Student: The target is a DUF6894 domain-containing protein from Phenylobacterium: MARYFFHFGDTPRGVDVRGQELPDHNTARIEAVRLLGEVLRDKAGEFWDEQSMKLIITDEAGLMLFVLDVSAIEAPAVTRLRKGPRLID

The starting nanobody, numbered sequentially, is: QVQLVESGGGLVQAGGTLKLSCAASGSSLRLYNMAWYRQAPGKQRELVASITLFGNTDYADSVKGRFTISKDNAENTLYLRMNSLKPEDTAVYYCKATESWFSPPKDYWGQGTQVTVSS

Predicted structure:
């Protein structure tokens, strides 16, 4: 058992001050993938405002163990179509 | 955006028990960090108890061993069970939800429920 801390974004500030007791690193990274999937599912619309999300896992000493990074790219052609109303695809 | 409505407050004798509820709508509480705050007349709002989306809890020293925070994701409701109530626990109790998936973090507050503990 070890304590793992889950932080969203580029900084561990204020996201997970208590941590979670888990058996090992592999369990921690699997839980991180599951949590990321839940956030993407529930916040799918908001994801597109920033087109990226990062989840950082540290140990109790603050050592970075894993980083999960999700990003999306909108092609310039799609951007122009979205900003040009009255066109029907 | 989540809306929070507290309930379960009231008048209770010292030594009594009370259970507060914070019902959420508009969004699931599953992914929110939740907390109870209280504010007595003429005082600053203070943290009472918190529970992370992972289920980790923390308590103010003045309530440790007497209060229990819990979250029921199926009912979309946060709870605060208050045992061994004291007159100094008299306050308006507020529910808070914090969303931190994207910067900056966002806080959402309920309207509050009055708890009055008579001696």
């Amino acid at each position: 058992m070890a304590r793992y801390f889950f932080h969203f974004g580029d900084t561990p500030r204020g996201v997970d001050v208590r941590g979670q007791e888990l058996p090992d690193h592999n369990t921690a990274r699997i839980e991180a993938v599951r949590l990321l999937g839940e956030v993407l599912r529930d916040k799918a619309g908001e994801f597109w405002d920033e087109q990226s999300m990062k989840l950082i896992i540290t140990d109790e000493a603050g050592l970075m163990l894993f980083v999960l990074d999700v990003s999306a790219i909108e092609a310039p052609a799609v951007t122009r179509l979205r900003k040009g109303p009255r066109l029907i695809d | 955006q989540v809306q929070l409505v507290e309930s379960g407050g009231g008048l209770v004798q010292a030594g009594g028990t009370l259970k507060l509820s914070c019902a959420a709508s508009g969004s699931s509480l599953r992914l929110y960090n939740m907390a109870w705050y209280r504010q007595a007349p003429g005082k600053q709002r203070e943290l009472v108890a918190s529970i992370t989306l992972f289920g980790n809890t923390d308590y103010a020293d003045s309530v440790k061993g007497r209060f229990t925070i819990s979250k029921d994701n199926a009912e979309n409701t946060l709870y605060l069970r208050m045992n061994s109530l004291k007159p100094e626990d008299t306050a308006v109790y507020y529910c808070k939800a914090t969303e931190s998936w994207f910067s900056p973090p966002k806080d959402y507050w309920g309207q509050g429920t009055q708890v009055t503990v008579s001696s």

Tutor: All structures and binding effects here come from computational prediction, not from experiments.

Student: What do S50D and N56S do in the nanobody's CDR2?

Tutor: The mutant is predicted to bind more tightly. Ser50 has no lasting contact, whereas Asp50 forms a salt bridge with the target's Arg18. That charge pairing may outweigh the packing against Arg18 lost as Asn56 shrinks to serine. This becomes the reference, the best design so far, on which new mutants build.

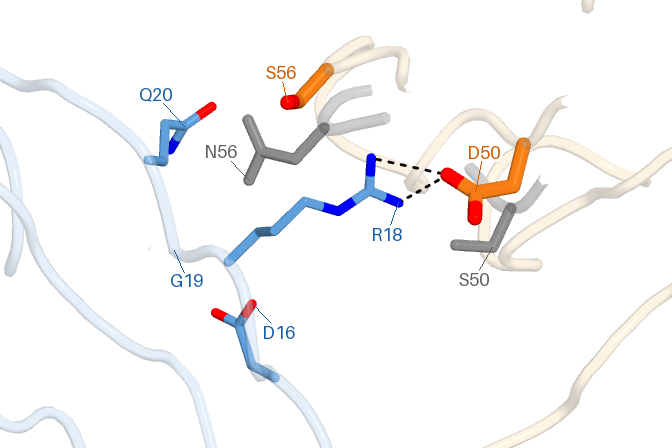
S50D and N56S near target Asp16 and Arg18, with old side chains gray, new ones orange and target residues blue. Each close-up shows one of several predicted models, with close polar atoms joined by dashes; the text follows the consensus of the predictions, so the two can differ.

Student: What about S27T and L31I in CDR1?

Tutor: They are predicted to be tolerated, without benefit, so the reference stays. Ile31 lies against the target's helical Glu38, Val39 and Asp42, as its isomer leucine does. Position 27 only grazes target Lys43 either way.

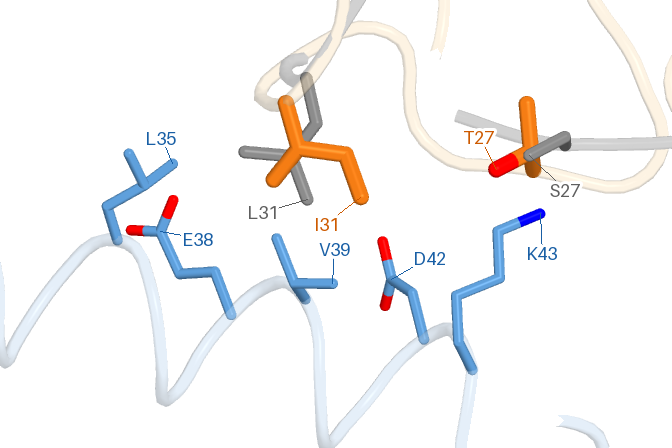
S27T and L31I beside target Glu38, Val39, Asp42 and Lys43.

Student: And R30W with L31R?

Tutor: That is a large predicted loss, with no reliable binding pose. Tryptophan cannot reproduce Arg30's salt bridge to target Glu38, and Arg31 puts a charge where leucine meets target Val39. Either could be responsible.

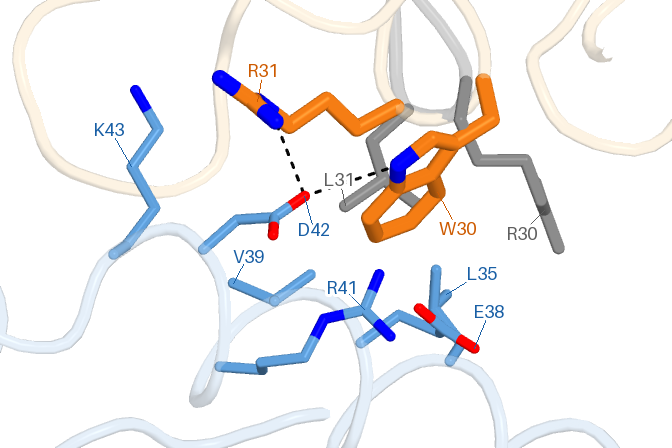
R30W and L31R with target Glu38, Val39 and Asp42.

Student: How do D50S and W101L fare?

Tutor: They underperform badly in silico, and the pose becomes uncertain. Serine gives up the salt bridge to target Arg18. In CDR3, leucine may be a poor substitute for the ring that rests on target Phe8, Val39 and Lys43.

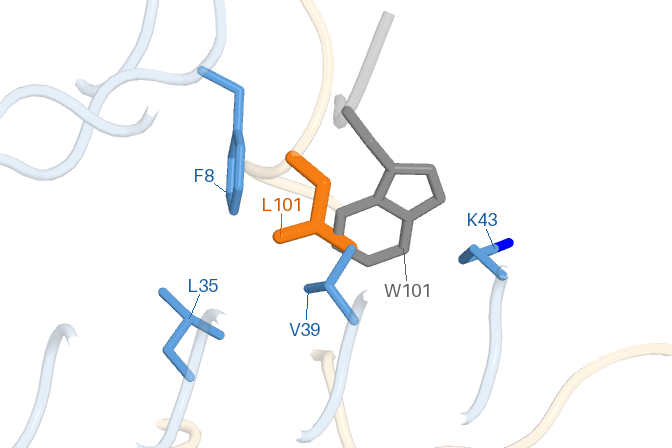
W101L with target Phe8, Leu35, Val39 and Lys43.

Student: What happens with T52H and F102L?

Tutor: The modelled interaction gets much weaker, with no convincing placement. Thr52 only brushes target Arg18, while Phe102 lies against target Glu46 and Glu50. Histidine might crowd CDR2, or leucine might lose packing.

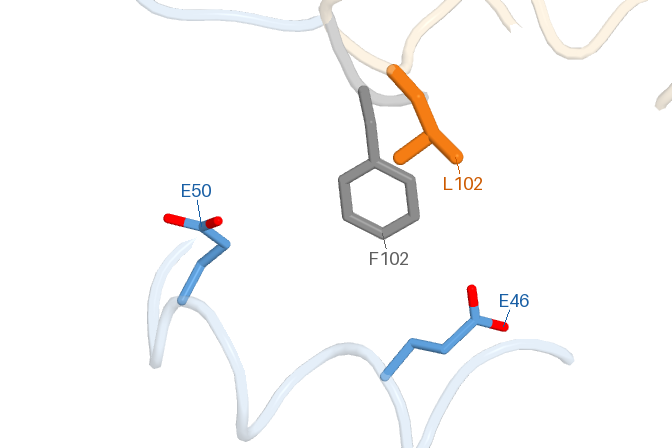
F102L, overlaid on the earlier pose, near target Glu46 and Glu50.

Student: What does Y32H do alone?

Tutor: Predicted binding is about the same, and the reference is retained. Tyr32's hydrogen bond to target Lys43 disappears, but the nanobody's Ser27 forms one instead, perhaps compensating.

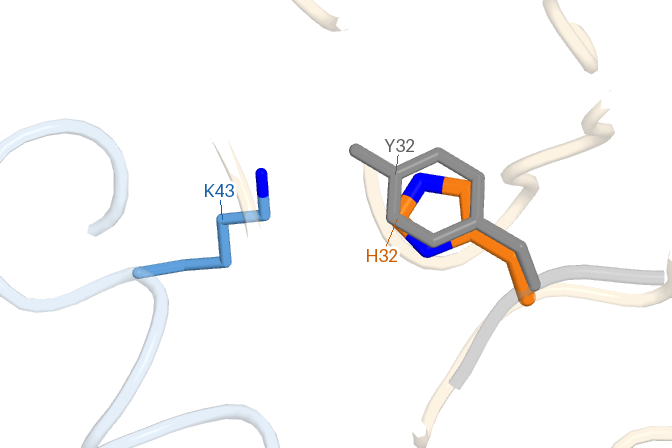
Y32H near target Lys43.

Student: And L31W with T52D?

Tutor: The pair is predicted to be severely damaging, leaving no dependable pose. Tryptophan may be too bulky for leucine's place on the target helix, though the new charge at 52, near target Arg18, could also be at fault.

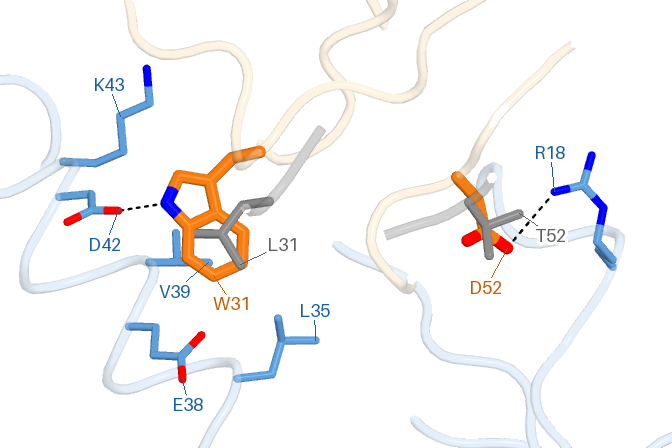
L31W and T52D with target Arg18, Glu38, Val39 and Asp42.

Student: What about W101F?

Tutor: It is a predicted gain and becomes the reference. Phenylalanine keeps tryptophan's packing on target Phe8 and Val39 but drops that on Lys43. The smaller, wholly nonpolar ring may fit this hydrophobic patch better.

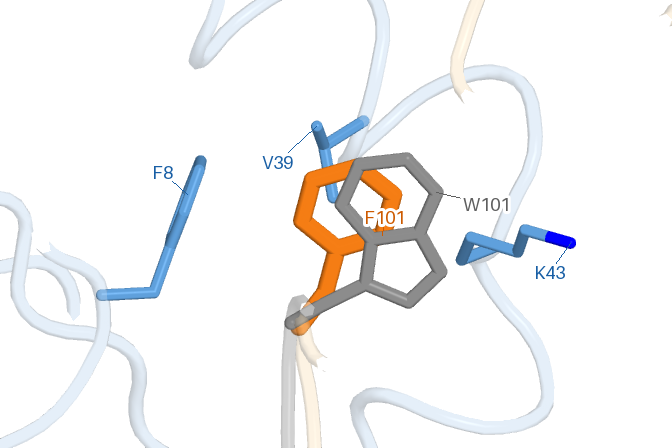
W101F against target Phe8, Val39 and Lys43.

Student: What comes of T52G and D58K?

Tutor: The mutant outperforms the reference in silico and replaces it. Gly52 lightly touches target Asp16 and Arg18, and Lys58 loses most of aspartate's contact with Arg18. Elsewhere, nanobody Asn33 hydrogen-bonds to target Val15's backbone, and Leu53 gains packing on Val15 and a backbone hydrogen bond to Asp16, although Phe54 leaves target Leu35. Glycine may let CDR2 settle closer to this target loop, but neither substitution is isolated.

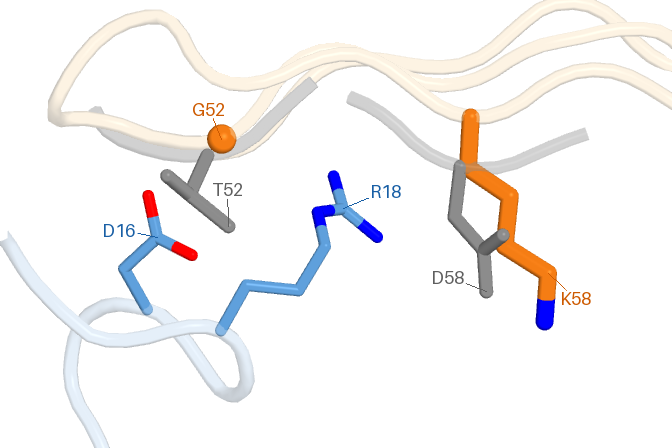
T52G and D58K near target Asp16 and Arg18.

Student: How about R30Q with F102M?

Tutor: This mutant is predicted to bind far more weakly. Neutral Gln30 loses the salt bridge to target Glu38, and Met102 abandons phenylalanine's packing on target Lys43, Glu46, Phe47 and Met53. The pose shifts, pulling nanobody Asn33 and Leu53 off target Val15.

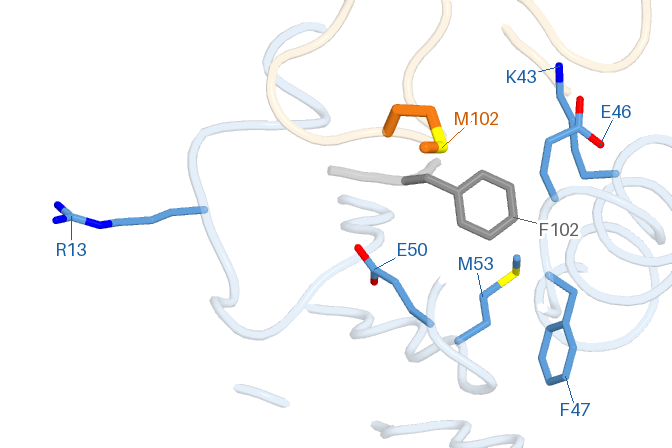
F102M near target Lys43, Glu46, Phe47 and Met53.

Student: And D50S with K58D?

Tutor: The modelled interaction gets weaker. The salt bridge to target Arg18 moves from position 50 to 58, and nanobody Ser56 loses its backbone hydrogen bond to that arginine. This suggests that the acid's placement matters as well as its charge.

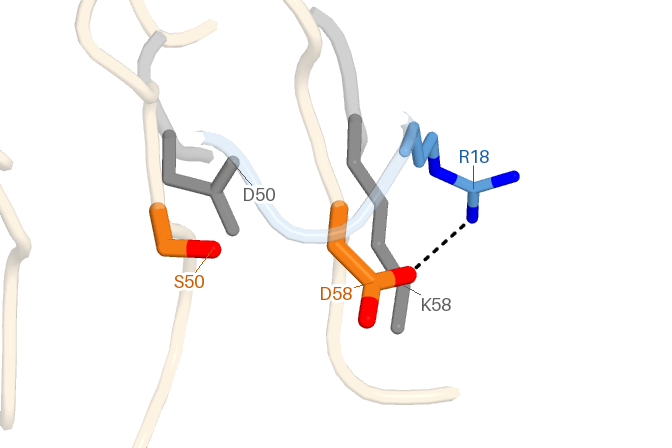
D50S and K58D around target Arg18.

Student: What do F54D, S56Q and S100Y do together?

Tutor: They bring a large predicted loss and no trustworthy pose. In the reference, Phe54 packs on target Phe6, Val15, Asp16 and Gln20, Ser56 hydrogen-bonds to Arg18, and Ser100 to Arg13 and Gly14. An acid beside Asp16 seems unfavorable, but enlarging either serine could also disrupt the fit.

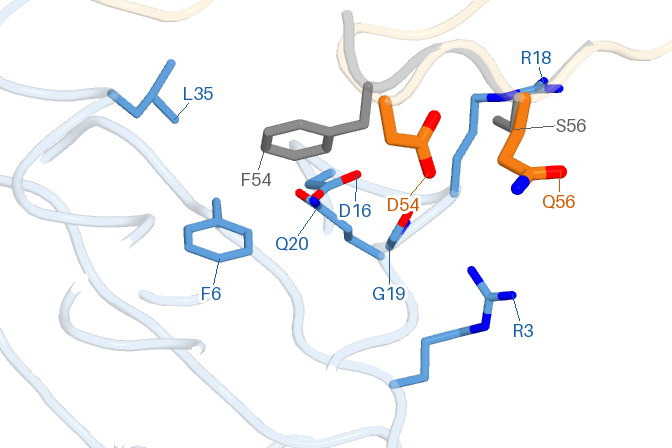
F54D and S56Q with target Phe6, Asp16, Arg18 and Gln20.

Student: What about K58D, E99D and F102M?

Tutor: The combination is predicted to be strongly advantageous and becomes the reference. Asp58, like lysine, only skims target Arg18. Asp99 keeps glutamate's salt bridge to target Lys43 on a shorter side chain, and Met102 just grazes Phe8 and Lys43, giving up phenylalanine's packing.

Elsewhere, nanobody Leu53 packs on target Asp16, Phe54 regains Leu35, and Ser100 moves from Arg13 to Val15, while Tyr32 releases Lys43. The loops may be better seated, though no single substitution can take credit. Since K58D and F102M also appear in weaker mutants, their earlier partners, D50S and R30Q, look more suspect.

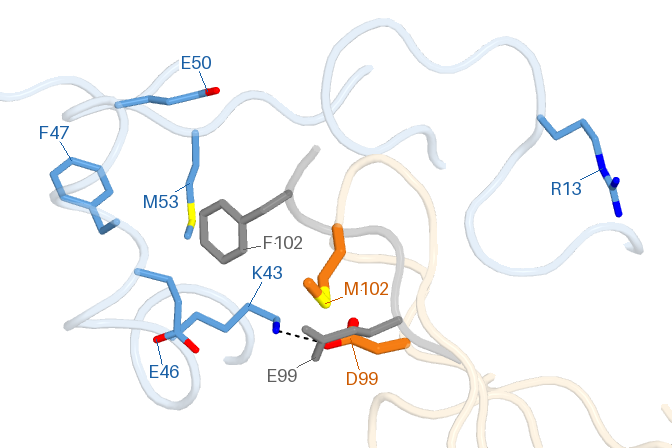
E99D and F102M near target Lys43, Glu46, Phe47 and Met53.

Student: How do L53I and F101Q fare?

Tutor: They underperform greatly in silico. Ile53 keeps its contact with target Val15 and the backbone hydrogen bond, but stops packing on Asp16. Phe101 by now touches target Phe8, Val15, Leu35, Val39 and Lys43; Gln101 loses Val15 and Leu35, and nanobody Phe54 also leaves Leu35. A polar amide probably suits this greasy patch poorly.

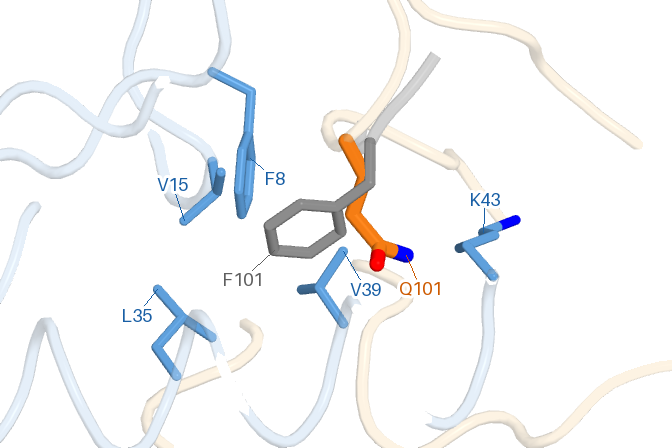
F101Q with target Phe8, Val15, Leu35, Val39 and Lys43.

Student: And L53V with F101H?

Tutor: Predicted binding is much weaker, with no well-defined pose. Valine shortens the side chain lying on target Val15 and Asp16. Histidine keeps a ring at 101, but perhaps too polar a one.

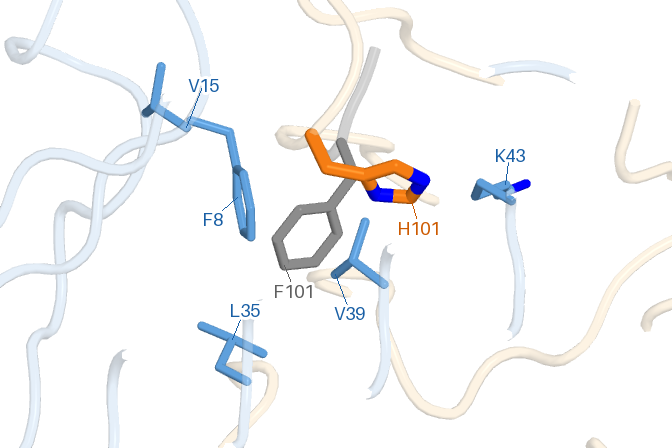
F101H near target Phe8, Val15, Leu35 and Val39.

Student: What happens with L31H and T57W?

Tutor: The predicted loss is large, and the placement is unreliable. Histidine brings polarity to leucine's spot by target Val39, while tryptophan adds bulk where Thr57 scarcely reaches target Arg18. Their effects cannot be separated.

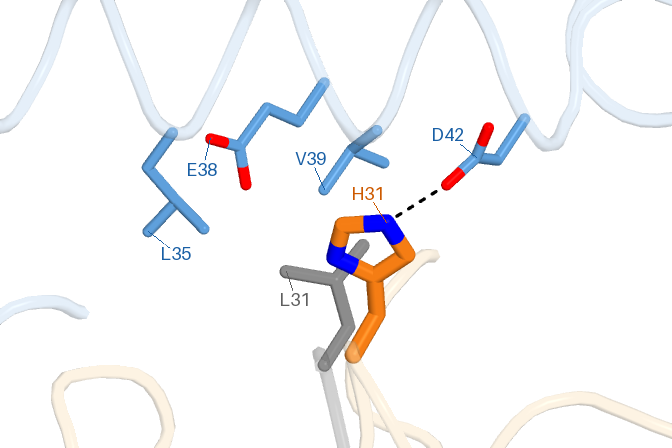
L31H beside target Leu35, Glu38, Val39 and Asp42.

Student: What about D50W and F101D?

Tutor: They are predicted to be highly damaging, and no credible pose emerges. Trp50 cannot form the salt bridge to target Arg18, and Asp101 would bury a charge in the hydrophobic patch.

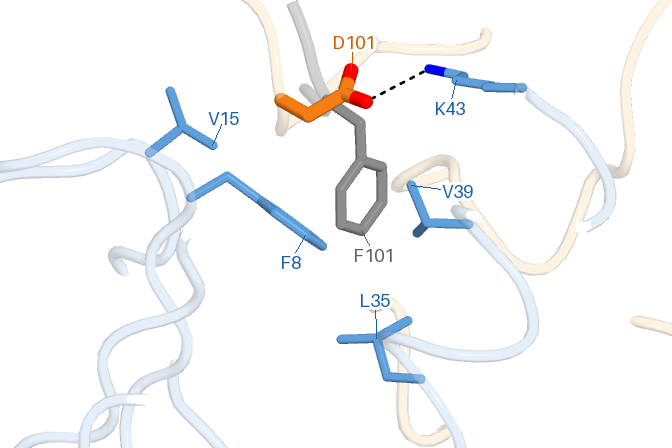
F101D with target Phe8, Val15, Leu35 and Val39.

Student: And F101S alone?

Tutor: The modelled interaction gets far weaker, again without a secure pose. This lone substitution ties the loss to position 101: serine is probably too small and polar to cover the patch beneath phenylalanine.

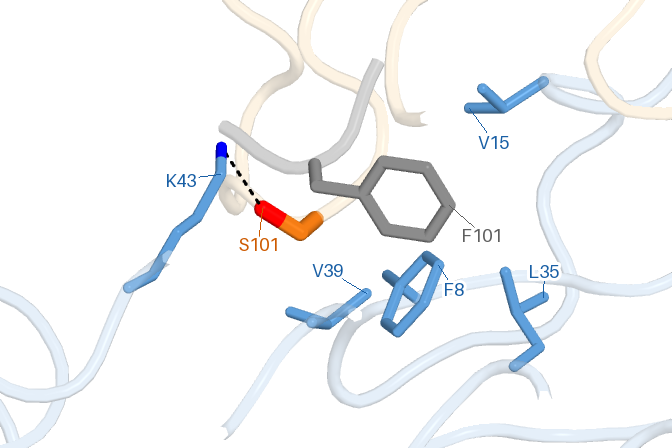
F101S with target Phe8, Val15, Leu35 and Val39.

Student: Which design is best overall?

Tutor: The one carrying S50D, T52G, N56S, E99D, W101F and F102M, with position 58 back to aspartate. It is predicted to bind far more tightly than the start, with a confidently modelled interface: QVQLVESGGGLVQAGGTLKLSCAASGSSLRLYNMAWYRQAPGKQRELVADIGLFGSTDYADSVKGRFTISKDNAENTLYLRMNSLKPEDTAVYYCKATDSFMSPPKDYWGQGTQVTVSS

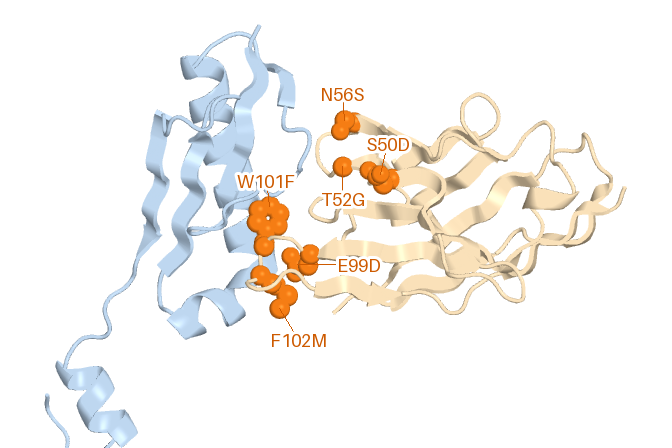
The final complex, with the target pale blue, the nanobody pale orange and changed side chains as orange spheres.

Student: So what does this target want from a binder?

Tutor: The predictions favor hydrophobic packing flanked by matched charges. The clearest preference is phenylalanine at nanobody position 101, covering target Phe8, Val15, Leu35 and Val39. Leucine or isoleucine at 31 lies on the helix, Leu53 on target Val15 and Asp16, and Phe54 reaches Phe6 and Leu35. Around them, nanobody Arg30 pairs with target Glu38, Asp50 with Arg18, and Asp99 with Lys43. Small residues at 52, 56 and 100, along with Asn33, accompany a close, hydrogen-bonded fit to the target loop from Val15 to Arg18.

The predictions argue against small or polar residues at 101 and, less firmly because those substitutions come in combinations, against removing the charges at 30 or 50, putting bulky or polar residues at 31, or crowding CDR2.